# A minibinder against a Bowman-Birk inhibitor domain

The target is a Bowman-Birk serine protease inhibitor family domain-containing protein from Panicoideae grasses. Its site is a mostly helical surface, with a hydrophobic patch bordered by polar side chains and a loop. Every structure and outcome here is a prediction, with no binding measurements behind it.

Target sequence: MPTPAPAPAADCSLNCSMQCGPQCEVNRTAGLAKCDTDYVPNWNGCYDSCTSCVCPHKSACANSGCVFGNCACDHTNASSCCQWCGQALLKTYFNCRNFEDRYVPYCINNCTNDSNKNCTPG

Starting binder, 90 residues: GSVDYDDVIEVFSALMWGPPGASATLSIDPKSEEDLAEIVEEIIEDFEIMAKLQGRDLEVVEVPSDDPNIVPLLLKFSDGREQIAELEVN

The two are predicted to dock like this:
Amino acid sequence: MPTPAPAPAADCSLNCSMQCGPQCEVNRTAGLAKCDTDYVPNWNGCYDSCTSCVCPHKSACANSGCVFGNCACDHTNASSCCQWCGQALLKTYFNCRNFEDRYVPYCINNCTNDSNKNCTPG
Amino acid sequence: GSVDYDDVIEVFSALMWGPPGASATLSIDPKSEEDLAEIVEEIIEDFEIMAKLQGRDLEVVEVPSDDPNIVPLLLKFSDGREQIAELEVN
Repeated sequence: MPTPAPAPAADCSLNCSMQCGPQCEVNRTAGLAKCDTDYVPNWNGCYDSCTSCVCPHKSACANSGCVFGNCACDHTNASSCCQWCGQALLKTYFNCRNFEDRYVPYCINNCTNDSNKNCTPG
Repeated sequence: GSVDYDDVIEVFSALMWGPPGASATLSIDPKSEEDLAEIVEEIIEDFEIMAKLQGRDLEVVEVPSDDPNIVPLLLKFSDGREQIAELEVN
């Protein structure tokens, strides 16, 4: 007795959706990498904005000795901006990471729906 | 058996920018000894990631404690500071 092959439409849909797991994992990995690479540019933007508000002159904070990763400088306003931006961007980073991890089921659902629309039984 | 990321970030920030020998306490609520080990490992990894994001190297060493409700972590930053995170088990 030959084993009946699964219905062509069912085989197509299952095969298409099985590719969604690996594809969505690639997307997650790329998103996590972007979380990492965005951190320093986001900090720089935060620091520029913060110091623009609190420093009486741009050159005063620019020559403070505060830089990304080193907020132990002798300028009180620059040091505060440096530390605040570091802490604020850590929250943003972990939110970014959590989003990428938790989006995988939605990515799979969207991919599965798209695959079903493009799947040709048969 | 979870820990709030906001609390982890606040503890890290206090230690990262604090004076040499600074300490900070982080409350955790593990469900078992296995869960405690997983929480501690996760916090250590988070500290290492946060230090790397700030452009620093960090070595974290779990230090023995006489108090079973305290898990002390020694944070050795690349600038020579040695800070203490006390994980308080509730």

The target's patch comprises L90, Y93 and F94, with Y39, Q83, Q87, K91 and the G69–C71 loop around it. The binder meets it with helix 1, helix 2 and the loop that follows. Each mutant is made from, and compared with, the best design so far: the incumbent. Substitutions always refer to the binder.

## The two helices across the patch

The first mutant combines I9->F, W17->Q and I49->S. I9 rests against target L90, K91 and F94, W17 against C71 and Q83, and I49 against Y93. The combination is predicted to weaken binding severely, and no reliable complex emerges. Crowding at position 9 and lost hydrophobic surface at the other two are both plausible causes.

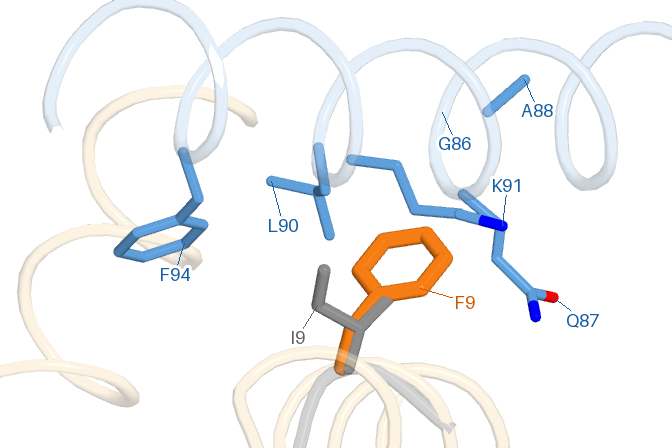
I9->F overlaid on the earlier design's pose near target L90, K91 and F94, with the old side chain gray, the new one orange and target residues blue. Throughout, dashed lines are the polar contacts of just the one model drawn; a bond that most other predictions lack is treated as absent in the text.

Next come D4->N, I9->V and R56->L. D4 has no lasting target contact, I9 sits as before, and R56 hydrogen-bonds to the target's G69 backbone. The mutant ranks about level, so the incumbent stays. V9 keeps the isoleucine's partners and adds Q87, and binder E10 gains a salt bridge to target K91, while N4 and L56 stay clear of the target. Gains on helix 1 may offset the lost hydrogen bond.

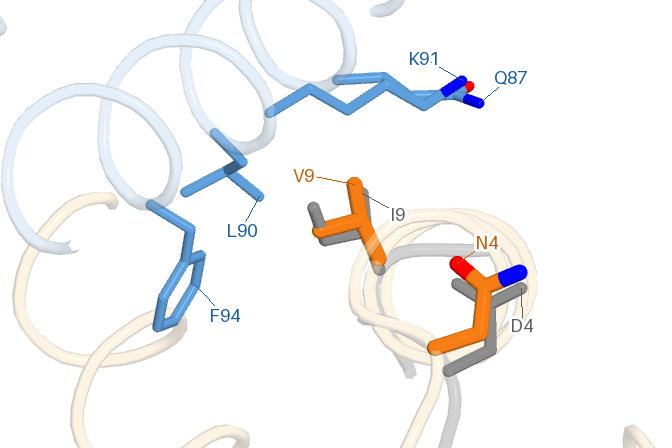
I9->V and D4->N, with target Q87, L90, K91 and F94.

S13->W, I49->A and L53->M alter both helices. S13 lies against target Q87, I49 against Y93, and L53 among Y39, L90 and Y93. This mutant underperforms in silico. Its placement is uncertain, so I can only suggest that tryptophan is too bulky or that helix 2 loses its fit around Y93.

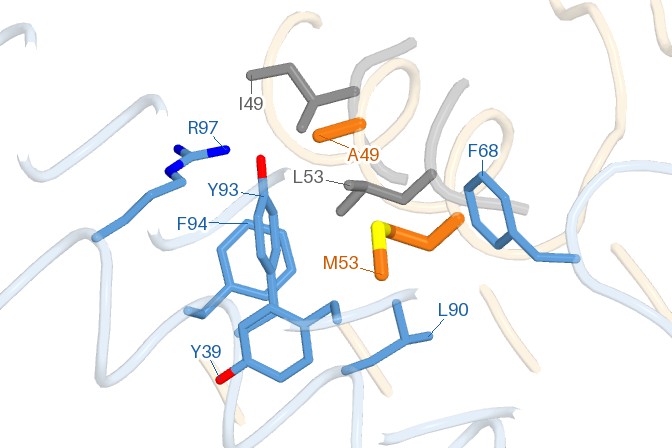
L53->M and I49->A, with target Y39, L90 and Y93.

## The F94 side and the polar border

A37->R and D46->A both fall in helix 2, where A37 is away from the interface and D46 presses against target F94. The pair is predicted to improve binding and becomes the incumbent. R37 makes no persistent contact, and A46 only grazes F94. Removing a carboxylate from beside an aromatic ring could avoid a desolvation cost, though the arginine may contribute too.

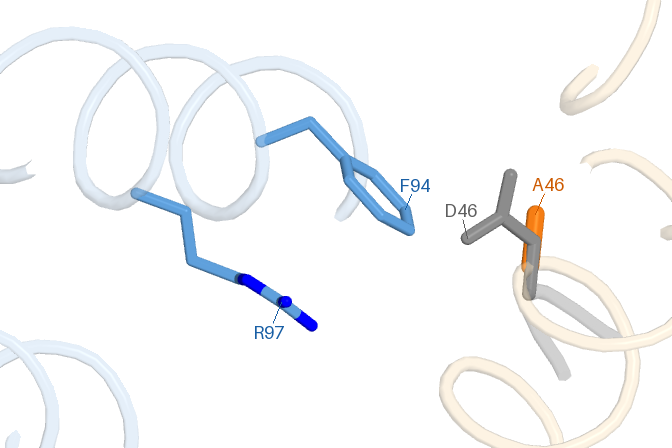
D46->A beside target F94 and R97.

The following mutant carries E10->T, W17->N and A46->I. In the incumbent, E10 brushes target Q87, W17 leans on Q83, and A46 skims F94. It ranks far lower, with no dependable binding mode. Asparagine cannot supply the indole's broad surface, and isoleucine may crowd F94, but the effects cannot be separated.

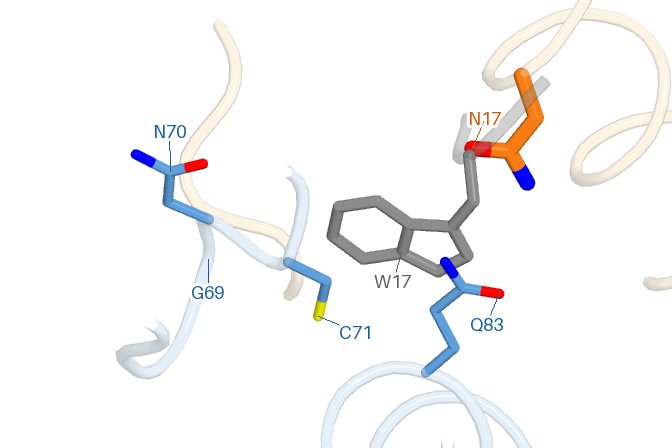
W17->N near target C71 and Q83.

D6->I and S13->Y replace an aspartate salt-bridged to target K91 and a serine touching Q87. Predicted binding is much weaker. I6 hardly reaches K91, while Y13 still meets Q87 and A46 settles against F94. The lost charge pair may matter, as may size at position 13, where both aromatic replacements appear in lower-ranked mutants.

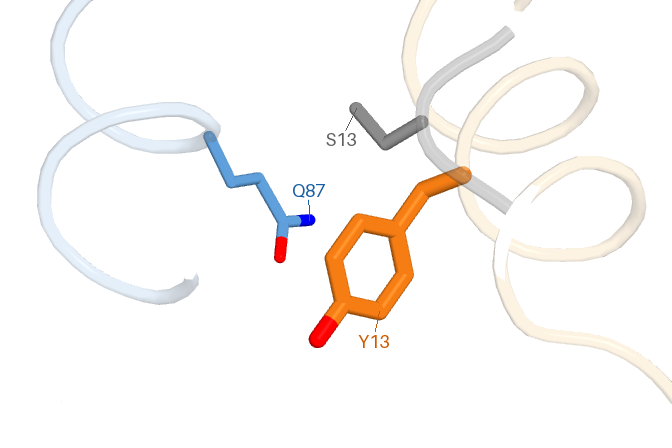
S13->Y beside target Q87.

L53->E and R56->K change the leucine nestled among target Y39, L90 and Y93 and the arginine bonded to G69. These are predicted to impair binding heavily, and the model finds no convincing complex. Burying a charge among those hydrophobic groups is the likelier problem, although lysine also differs from arginine in reach and bonding geometry.

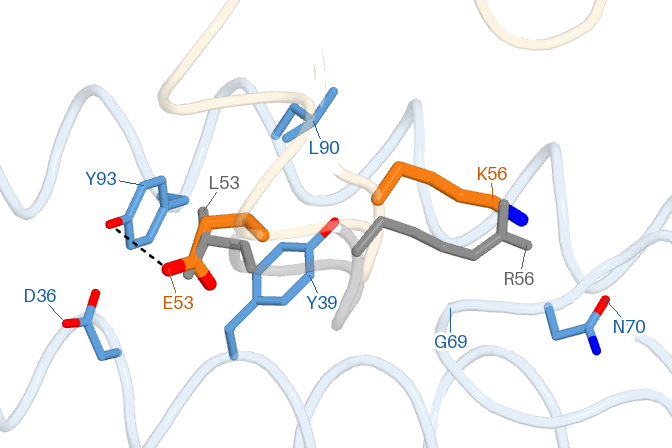
L53->E and R56->K, with target Y39, G69, L90 and Y93.

## Around K91 and F94

Now I9->V is tried alone, at a point where I9 contacts target L90 and K91. It outperforms the incumbent in silico and is carried forward. V9 touches Q87, L90, K91 and F94, and A46 closes on F94. The salt bridge to K91 passes from binder D6 to E10. Valine keeps isoleucine's beta branch with one carbon fewer, which probably lets helix 1 seat more snugly.

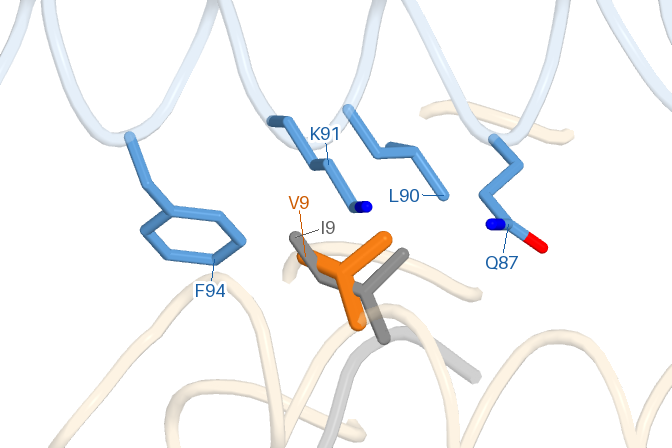
I9->V among target Q87, L90, K91 and F94.

E10->V and F12->I replace that salt-bridging glutamate and a ring resting on target L90. The result is a far lower rank. V10 only glances off Q87, I12 scarcely meets L90, and V9 loses F94. A hydrophobic residue cannot pair with lysine's charge, and isoleucine has less reach than phenylalanine, so both may loosen helix 1.

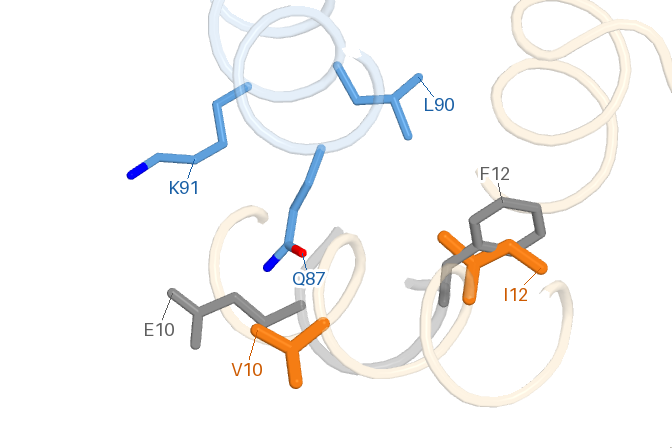
E10->V and F12->I, with target Q87, L90 and K91.

Y5->W enlarges an aromatic that lies against target F94. By itself, it is predicted to weaken binding sharply. W5 still contacts F94, but V9 no longer does. The bigger ring may prop the helix away from the patch, so extra hydrophobic area need not mean a better fit.

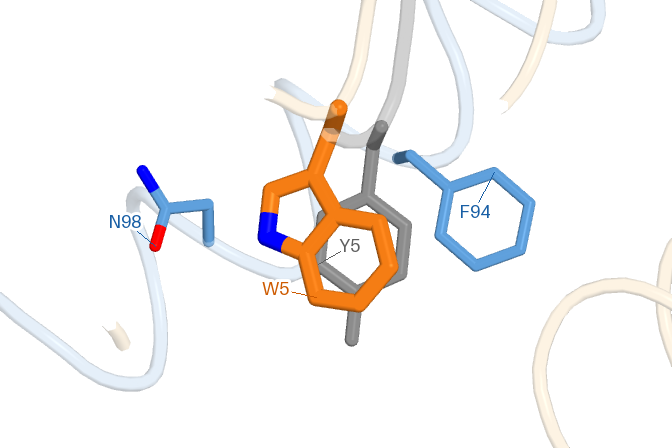
Y5->W near target F94 and N98.

Another single substitution, A46->L, changes the methyl group sitting against target F94. The mutant underperforms by a wide margin in silico. L46 also touches F94, while E10 loses its packing against K91. The contacts explain little, but limited room would fit the results with aspartate, alanine, isoleucine and leucine here.

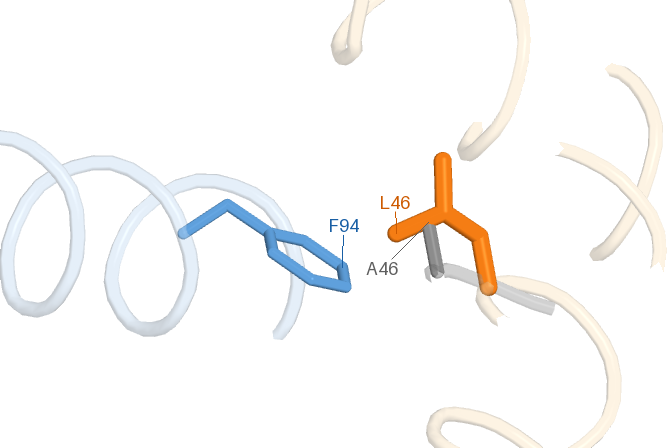
A46->L beside target F94.

## The rim and the Y39 corner

W17->Y, Q54->I and R56->P arrive together. W17 covers target C71 and Q83, Q54 hydrogen-bonds to Y39, and R56 now only brushes G69 and N70. This mutant ranks lower. Y17 keeps Q83 but trades C71 for C73, I54 makes faint contacts without the hydrogen bond, and P56 stays off the target. I49 picks up F94, which apparently does not compensate for the changes at the rim.

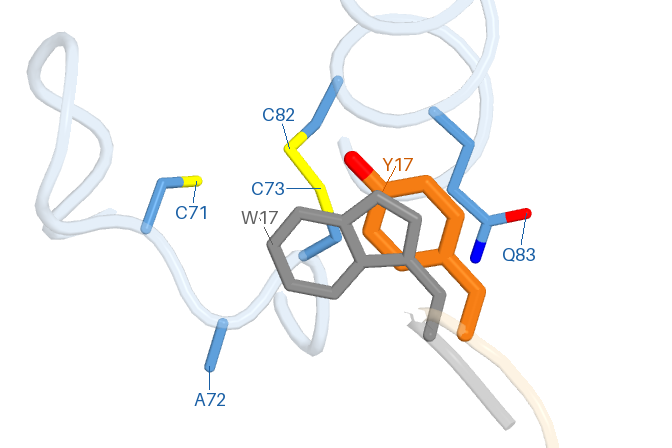
W17->Y near target C71, C73 and Q83.

With D6->Y, A46->L and R56->L, the old contacts are to target K91, to F94 and, lightly, to G69 and N70. The set is predicted to impair binding. Y6 keeps K91 and hydrogen-bonds to N95, L46 meets F94, L56 has no partner, and E10 again loses packing against K91. The drop is smaller than with A46->L alone, so one of its companions may soften the cost.

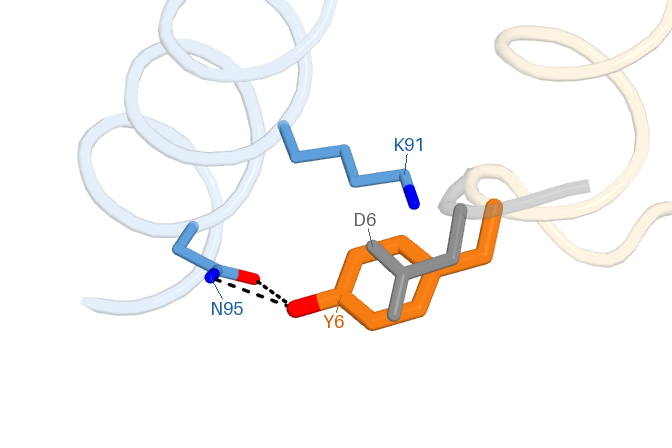
D6->Y with target K91 and N95.

D6->Y is then paired with E10->G, removing both acids that contact target K91, including the salt-bridged one. The pair ranks far below the incumbent. Y6 touches K91 and bonds to N95, and I49 reaches F94, but G10 contacts nothing. Leaving the lysine without a counter-charge probably hurts, and glycine may also destabilize the helix.

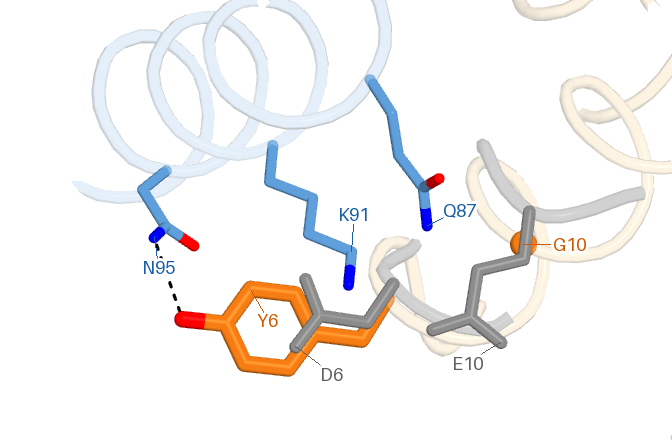
D6->Y and E10->G, with target Q87, K91 and N95.

E10->Q, M50->G and L53->P affect the K91 salt bridge, the methionine spanning target L90 and F94, and the leucine at Y39, L90 and Y93. Together they are predicted to weaken binding greatly. Q10 disengages, G50 retains only marginal contact, and P53 loses L90, although I49 gains R97. Glycine and proline likely strip away hydrophobic packing and disturb helix 2 as well.

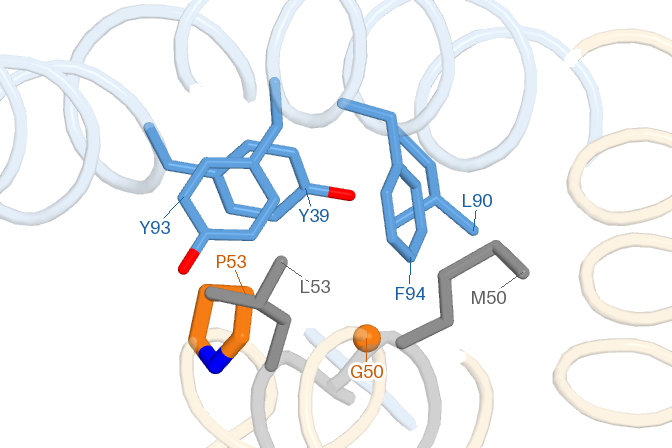
L53->P and M50->G, with target Y39, L90, Y93 and F94.

L53->Y and R56->P replace the same leucine and the arginine skimming target G69 and N70. In silico, this mutant badly underperforms. Y53 keeps Y39 and Y93 but loses L90, and P56 is out of contact. Elsewhere, Q54 gains L90 and I49 gains F94, while V9 loses F94. This reshuffling suggests that the ring fits poorly in the leucine's space, though proline may share the blame.

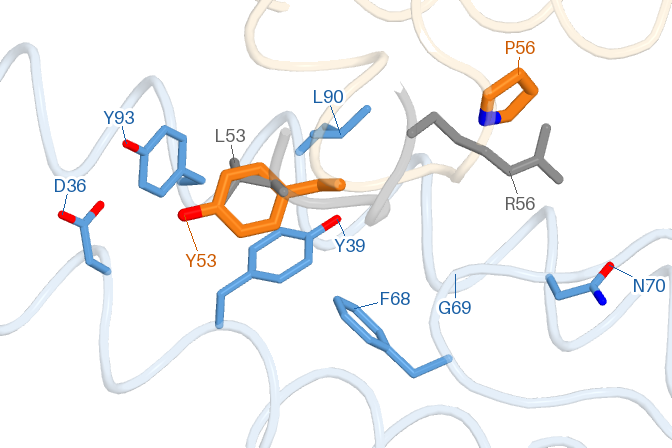
L53->Y and R56->P, with target Y39, G69, L90 and Y93.

## Outer positions and the central contacts

S2->E, M16->F and K52->R sit in the N-terminal loop, helix 1 and helix 2, and none of the old residues holds a contact with the target. The trio is predicted to strengthen binding and becomes the incumbent. The new side chains do not engage the target either, so contacts offer no explanation. An effect on the binder's own fold is possible.

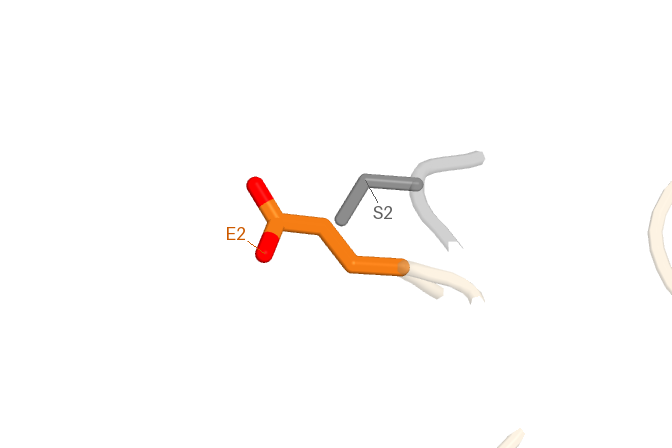
S2->E, with no target residue close enough to draw.

M50->Y and Q54->R exchange the methionine over target L90 and F94 and the glutamine bonded to Y39. The mutant ranks much lower and cannot be placed reliably on the target. A rigid, hydroxyl-bearing ring may not fit where flexible methionine does, and arginine may be too long to preserve the hydrogen bond.

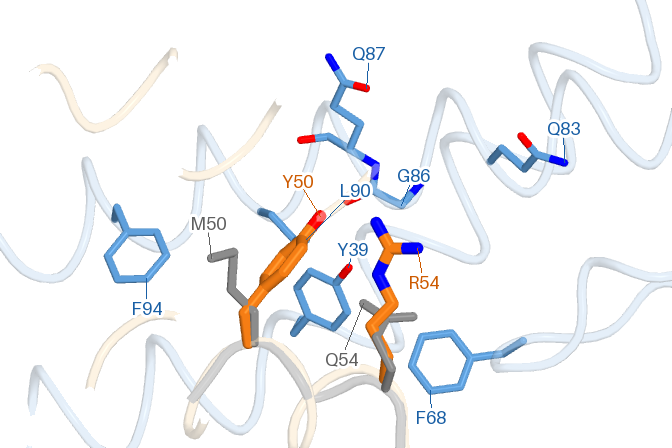
Q54->R and M50->Y overlaid on the earlier design's pose, near target Y39, L90 and F94.

D6->P, F12->Y and L53->Q change residues touching target K91, L90 and the Y39/L90/Y93 cluster, respectively. They are predicted to impair binding drastically, leaving no trustworthy pose. Two of them bring polar groups to the hydrophobic L90, and proline may distort helix 1; any of these could be responsible.

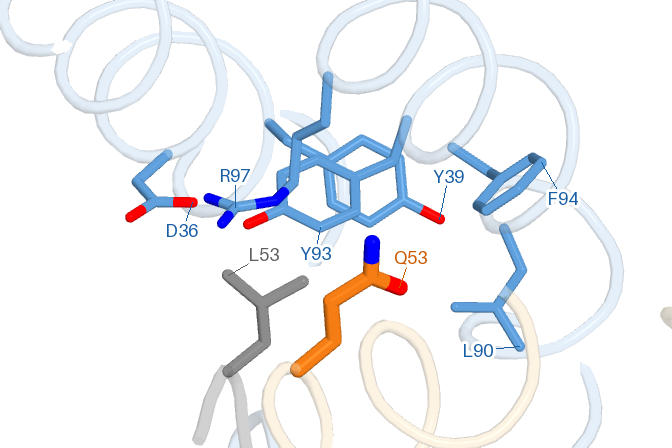
L53->Q among target Y39, L90 and Y93.

## The interface as a whole

The best design overall carries S2->E, I9->V, M16->F, A37->R, D46->A and K52->R. It ranks far higher than the start, and its interface is predicted with confidence.

Final sequence: GEVDYDDVVEVFSALFWGPPGASATLSIDPKSEEDLREIVEEIIEAFEIMARLQGRDLEVVEVPSDDPNIVPLLLKFSDGREQIAELEVN

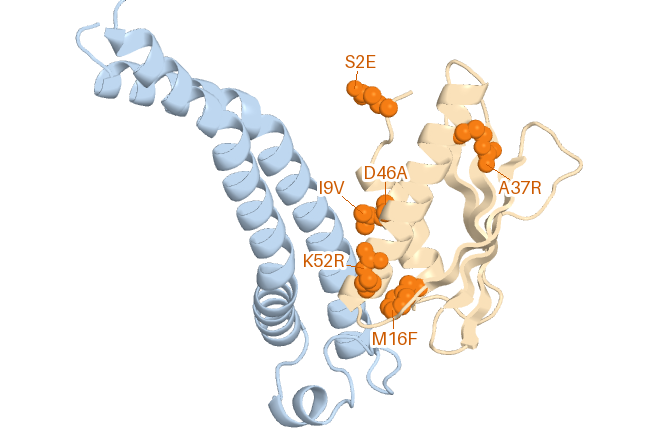
The final complex, with the target pale blue, the binder pale orange and side chains that differ from the start as orange spheres.

The predictions favor closely fitted hydrophobic cover for target L90, Y93 and F94. On the binder, that means valine at 9, a small residue such as alanine at 46, and tyrosine rather than tryptophan at 5, each preference backed by a single substitution. F12, I49, M50 and L53 complete the cover, though they were changed only in combinations. No mutant replacing L53 matches its incumbent.

At the border, the favored designs keep acids by target K91, with E10 forming the salt bridge, along with a small S13 against Q87 and a broad W17 over C71 and Q83. Q54 hydrogen-bonds to target Y39 and R56 to the G69 backbone, although that last bond comes and goes. The predictions argue against extra bulk around F94, polar or charged groups against L90, an unpaired K91, and glycine or proline in the contact helices.